The binder covers a largely helical patch on a bacterial four-helix bundle protein. The patch is rich in lysine and arginine, whose positive charges lie among a few hydrophobic side chains.

Target sequence: MGKFQDLKVWQRAKNLAVYIYRITGKGEFSKDYSLKDQIRKAAVSIPSNIAEGNDLSTNKQAVNYFYIARGSSAEVLTQAIISLEINYIGQDVYDHIENECSAISGMLNRLIGVRSKKITG

Starting binder, a 65-residue minibinder: EEISDEEFEKLAKAIAKELGIKDPDDFEEYVVQRADSAEDMKKVTKEFVKKNPVSPEFRKKFGLD

Here is the predicted structure of the unmutated complex.
């Protein structure tokens, strides 16, 4: 049962991706196909790369996937900042996304740290 | 109640020694996988030591009461 679905960071990243799909399906955001598509792809990339990293046999490969997931979290945050400034989302929606991206990145940093210690020379 | 990386690493080593866990990095990973945040890491650790008892003196020393 130690599947990626049991990882709290994966669950949190998956919930963020679902949330992003929900909010980008409304109002002016839903009409901007370019930004909508970009933030949705970045959001889905987070849990996808966490899942890939968790299921790989080597710690080095896992760390690489976790770095990619962390990068995608920063991408989502960047696109959320843009979305707030062009009034596609309100402050409460932005604050939620920012909080989740920050939490996910922090949890990924800890996973990277523990897996990196297991990379033997 | 956020625990620093350094504090958590020391705690994990101490728990591994107390309970005979061979690799403290495995215990660290166990906790990180089950925590929603840094605050949750200590909560997950407290839950673990309820199932795998350590001495009361150990619990007090490391704030696991």

The binder's second helix lies across the target's R110, L111 and V114, and its acidic residues pair with R115, K117 and K118. The end of that helix and the following loop reach the target's L7, K8 and R12. All structures here are predicted, and every outcome comes from scoring their interfaces rather than from measurement. Mutations are always in the binder.

## Variant 1: D36->E

The binder's loop residue D36 rests against the target's K8 and makes a backbone hydrogen bond to R12. With D36->E, predicted binding is stronger. E36 keeps the K8 contact, reaches M107 and forms a salt bridge with R12, probably because the extra methylene brings its charge within range. This becomes the best design so far.

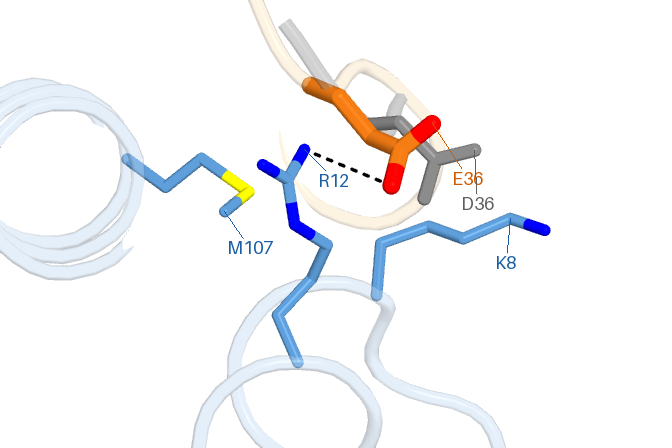
D36->E beside the target's K8, R12 and M107, with the old side chain gray, the new one orange and target residues blue. In every panel, a dashed line is a polar contact in that particular model; the text follows the consensus of the predictions, so the two can differ.

## Variant 2: Q33->Y and E36->D

Q33 shares a backbone hydrogen bond with the target's K8, and E36 pairs with R12. Combining Q33->Y with the reversion E36->D is inferior by the score, and both are dropped. The binder cannot be placed reliably. Shortening residue 36 presumably gives up the earlier gain, and tyrosine may add a poor fit.

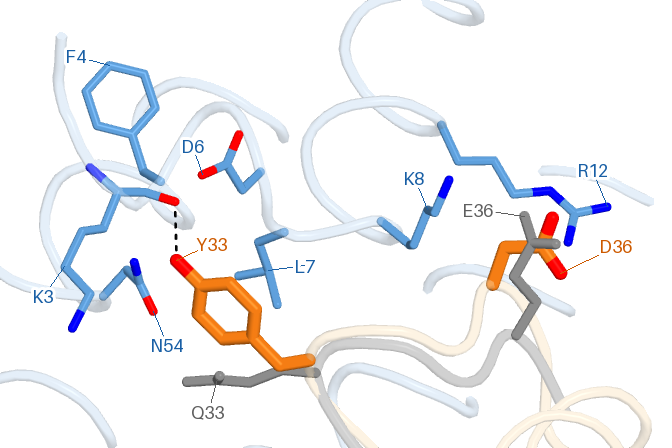
Q33->Y and E36->D, with target residues including L7, K8 and R12.

## Variant 3: E29->R, V32->I and Q33->R

E29 touches the target's V114 and pairs with R115 and K118, V32 sits against R110, L111 and V114, and Q33 bonds to the backbone of K8. After E29->R, V32->I and Q33->R, predicted binding is about the same, so none is kept. R29 loses the salt bridges, while I32 also reaches M107 and R33 hydrogen-bonds to the target's N54 and K3 backbone. Gains and losses may cancel.

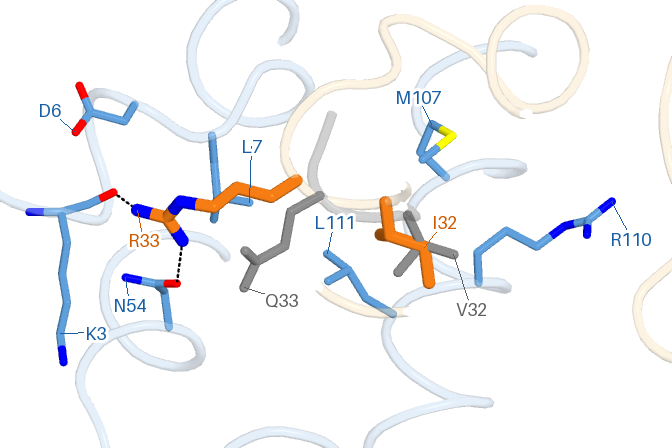
Q33->R and V32->I, with target residues including K3, N54, M107 and L111.

## Variant 4: E28->D

E28->D shortens a side chain that forms a salt bridge with the target's K117. The variant is far inferior by the score and is discarded. No dependable binding arrangement emerges. Since the charge is unchanged, glutamate's reach or its greater preference for helices may be what matters.

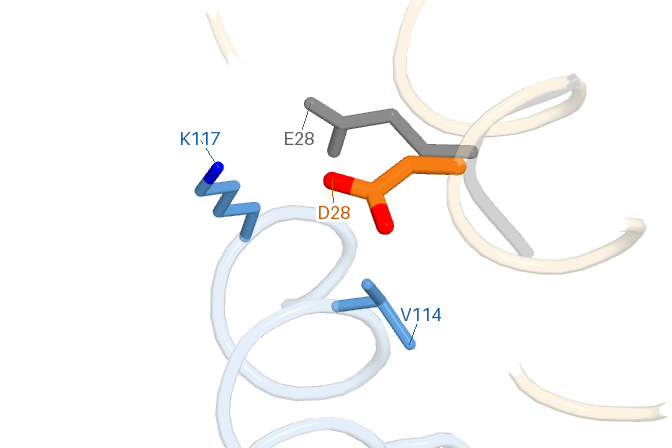
E28->D near the target's V114 and K117.

## Variant 5: E36->H

E36->H replaces the glutamate that touches the target's K8 and M107 and pairs with R12. Predicted binding weakens, so glutamate stays. H36 still meets K8 but loses M107 and offers R12 only a backbone hydrogen bond, much as aspartate did. The missing salt bridge is a likely cause.

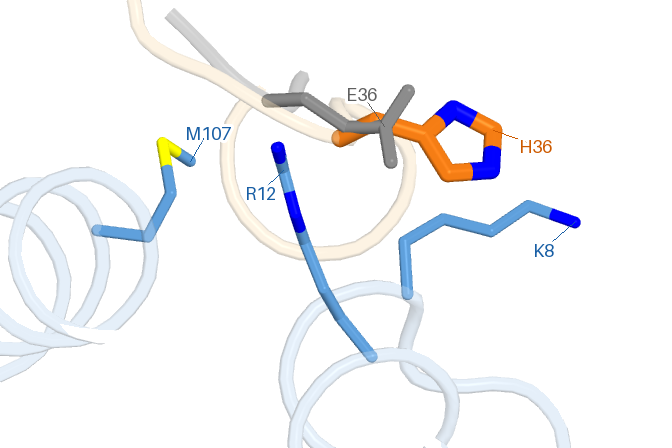
E36->H with the target's K8, R12 and M107.

## Variant 6: M41->Q

M41, in the binder's third helix, leans on the target's R110. M41->Q leaves the score essentially level and is not adopted. Q41 only grazes R110, while the binder's E28 gains contact with V114. A flexible polar side chain of similar size seems tolerable here.

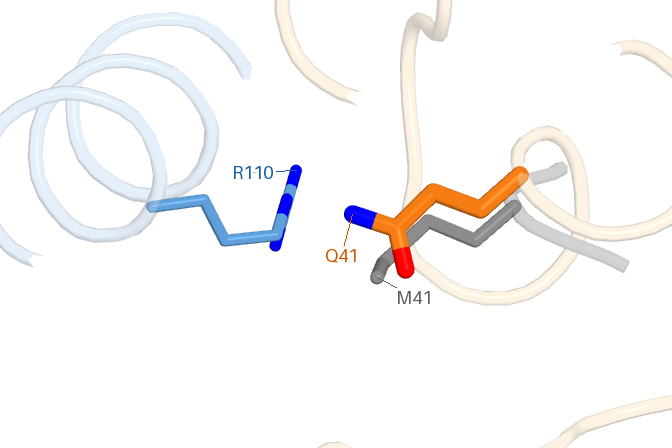
M41->Q next to the target's R110.

## Variant 7: E1->S and E29->D

E1 has no lasting contact with the target, whereas E29 touches V114 and pairs with R115 and K118. Together, E1->S and E29->D are superior by the score, and both carry forward. D29 keeps those interactions and also nestles against R115 and K118, and the binder's E28 now meets V114. S1 stays off the interface. Closer packing around the shorter acid is plausible, though neither mutation is tested alone.

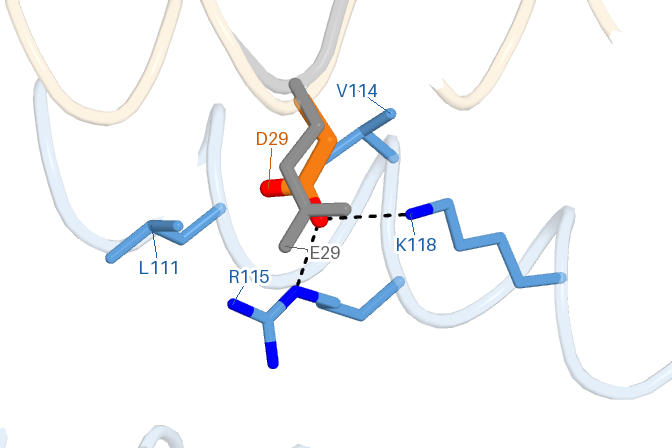
E29->D among the target's L111, V114, R115 and K118.

## Variant 8: R34->W

R34, near the end of the second helix, only brushes the target's K8. R34->W makes predicted binding much weaker and is rejected. W34 does lie against the target's D6 and K8, so the contacts alone do not explain the loss.

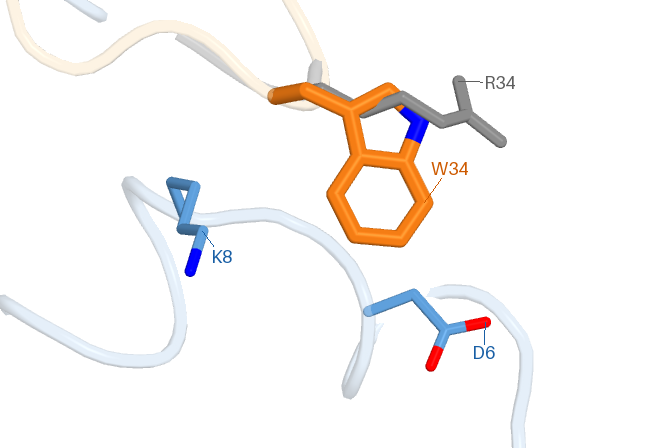
R34->W beside the target's D6 and K8.

## Variant 9: A38->D

A38, in the third helix, makes slight contact with the target's R110. The A38->D variant is inferior by the score, so alanine remains. D38 forms a salt bridge with R110, but this may not repay the cost of fitting a larger, charged group here.

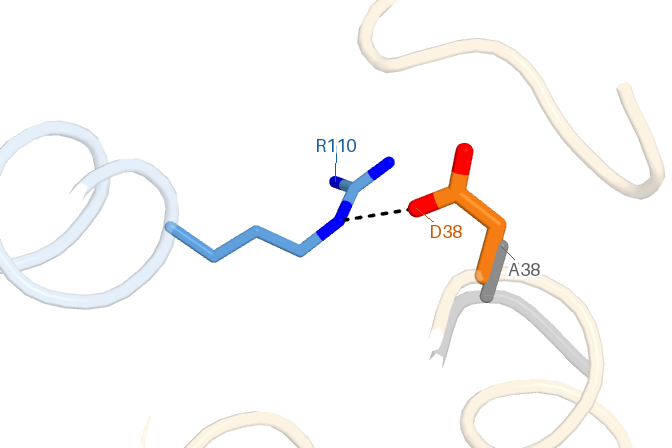
A38->D facing the target's R110.

## Variant 10: E9->W, Q33->E and M41->D

E9 pairs with the target's K117, Q33 touches L7 and bonds to the backbone of K8, and M41 now just skims R110. With E9->W, Q33->E and M41->D, predicted binding is far weaker, and all are abandoned. E33 keeps glutamine's contacts and D41 pairs with R110, but W9 leaves the interface and the binder's D25 stops packing against K117. A looser hold on K117 may contribute, although no single mutation can be blamed.

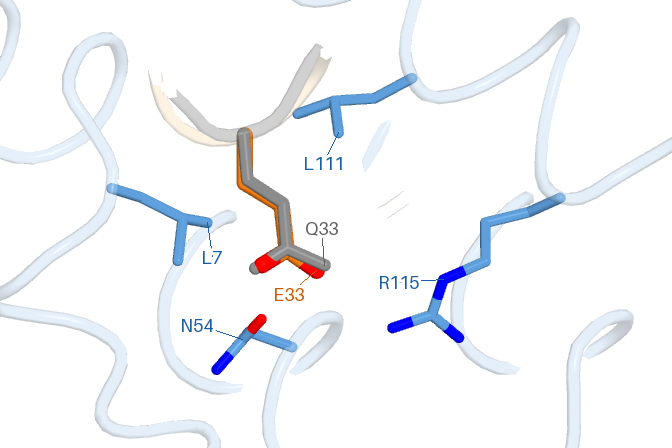
Q33->E with the target's L7, N54, L111 and R115.

## Variant 11: M41->W

M41->W puts a large ring where methionine lightly touches the target's R110. By the score, the result is much inferior, and it is set aside. W41 does press against R110. Given that glutamine was tolerated, the rigid bulk may disturb the binder's own packing or its seating on the target.

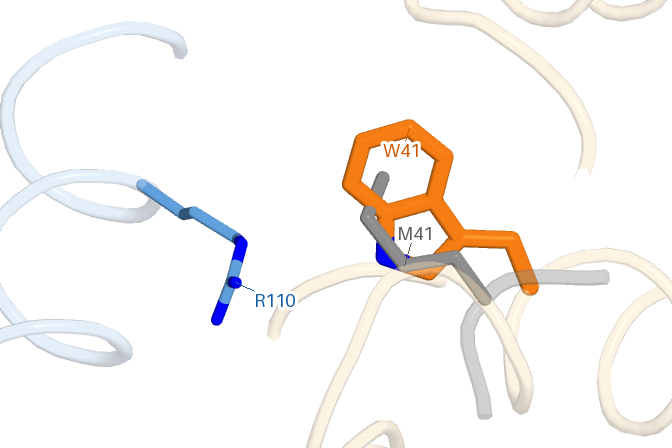
M41->W next to the target's R110.

## Variant 12: D26->E and A35->L

D26 pairs with the target's K118, and the loop residue A35 grazes K8 and M107. D26->E with A35->L gives much weaker predicted binding, so neither is retained. E26 loses steady contact, and L35 meets R110. The binder's I3 and D5 gain bonds to R110 and E36 gains a backbone bond to R12, but D25 loses packing against K117, and D29 against V114 and R115. The binder appears to shift, at the expense of its second helix.

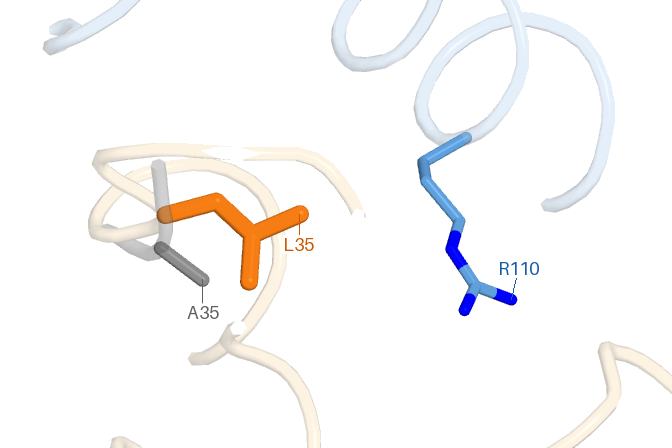
A35->L near the target's R110.

## Variant 13: E36->L

E36->L puts a hydrophobic side chain in place of the acid that contacts the target's K8, M107 and R12. This variant is far inferior by the score and goes no further. Its placement on the target is uncertain. Alongside aspartate and histidine, leucine suggests that the position needs both negative charge and reach.

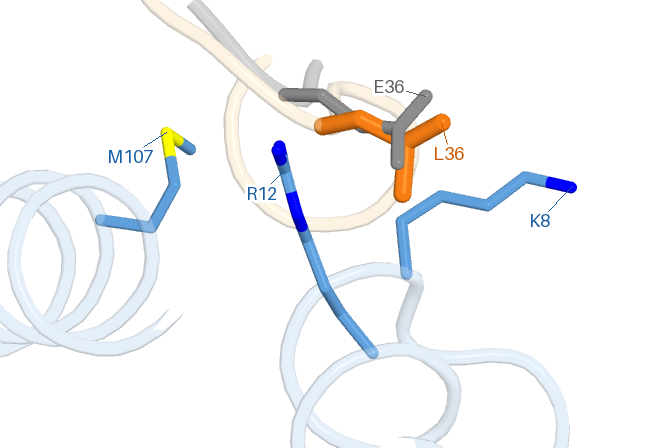
E36->L with the target's K8, R12 and M107.

## Variant 14: D25->Y

D25 lies against the target's K117 and K118 and forms a salt bridge with K117. D25->Y strengthens predicted binding and joins the best design so far. Y25 gives up the salt bridge but still touches both lysines, and the binder's E9 now packs against K117 too. An aromatic ring can cover lysine's hydrocarbon stem, and nearby acids probably still satisfy the charges.

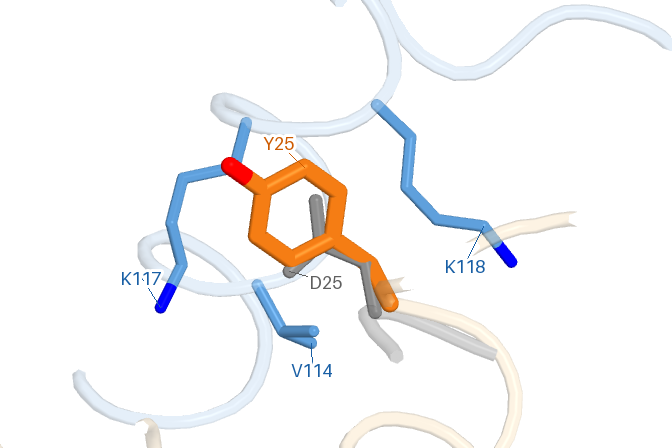
D25->Y beside the target's V114, K117 and K118.

## Variant 15: S37->N, F48->Y and P56->E

S37 is in marginal contact with the target's R110, while F48 and P56 make no steady target contact. The combination of S37->N, F48->Y and P56->E is superior by the score and is carried forward. N37 remains marginal, and Y48 and E56 stay off the interface, although the binder's D29 firms up its packing against K118. The contacts explain little, and the benefit may be indirect, through the binder's fold or overall charge.

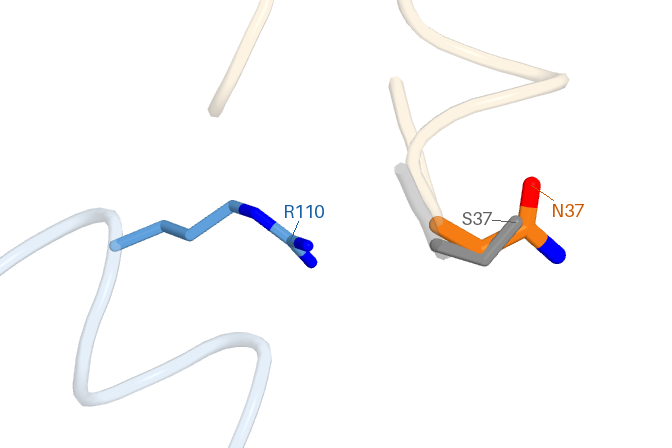
S37->N near the target's R110.

## Variant 16: A38->P

A38->P replaces the alanine that brushes the target's R110. Predicted binding becomes far weaker, and the mutation is not kept. P38 meets the target's G106 and M107 and makes a backbone hydrogen bond to R110. The binder's A35 gains contact with M107, and E36 and N37 hydrogen-bond to R12, but E36 loses its salt bridge and its M107 contact. Proline's rigid backbone probably repositions the loop.

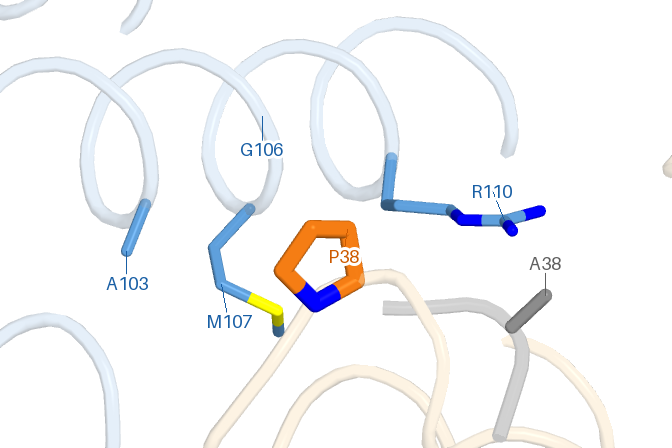
A38->P with the target's A103, G106, M107 and R110, with the old binder laid onto the new pose.

## What the target wants

Variant 15 is the best overall, far superior to the start by the score and with a confidently predicted interface. It carries E1->S, D25->Y, E29->D, D36->E, S37->N, F48->Y and P56->E.

Final binder: SEISDEEFEKLAKAIAKELGIKDPYDFEDYVVQRAENAEDMKKVTKEYVKKNPVSEEFRKKFGLD

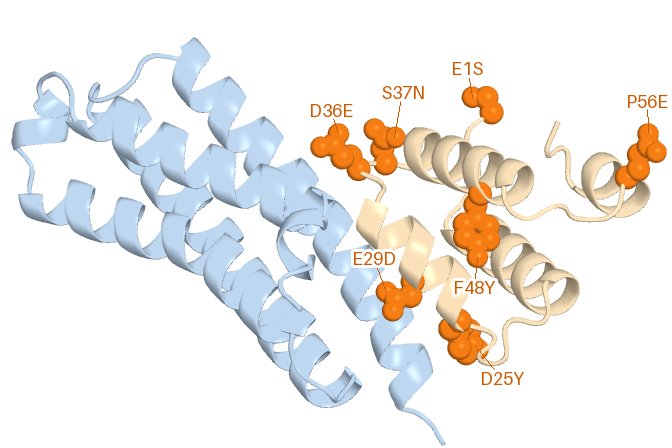
The final complex, with the target pale blue, the binder pale orange and side chains that differ from the start as orange spheres.

The predictions favor acids of the appropriate length facing this positive surface. The binder's E36 reaches the target's R12, and its E28 reaches K117; aspartate is inferior at both positions. The binder's D29 fits against R115 and K118, with D5, E9 and D26 adding salt bridges to R110, K117 and K118, respectively.

Between these charges, the favored design packs V32 against the target's R110 and L111, and an aromatic Y25 against K117 and K118. Its Q33 touches L7 and bonds to the backbone of K8.

The predictions discourage tryptophan at binder positions 34 and 41, aspartate or proline in place of the small A38, and anything that disrupts the pairing of E36 with the target's R12. Added bulk or extra salt bridges around the target's R110 bring no predicted benefit in these variants.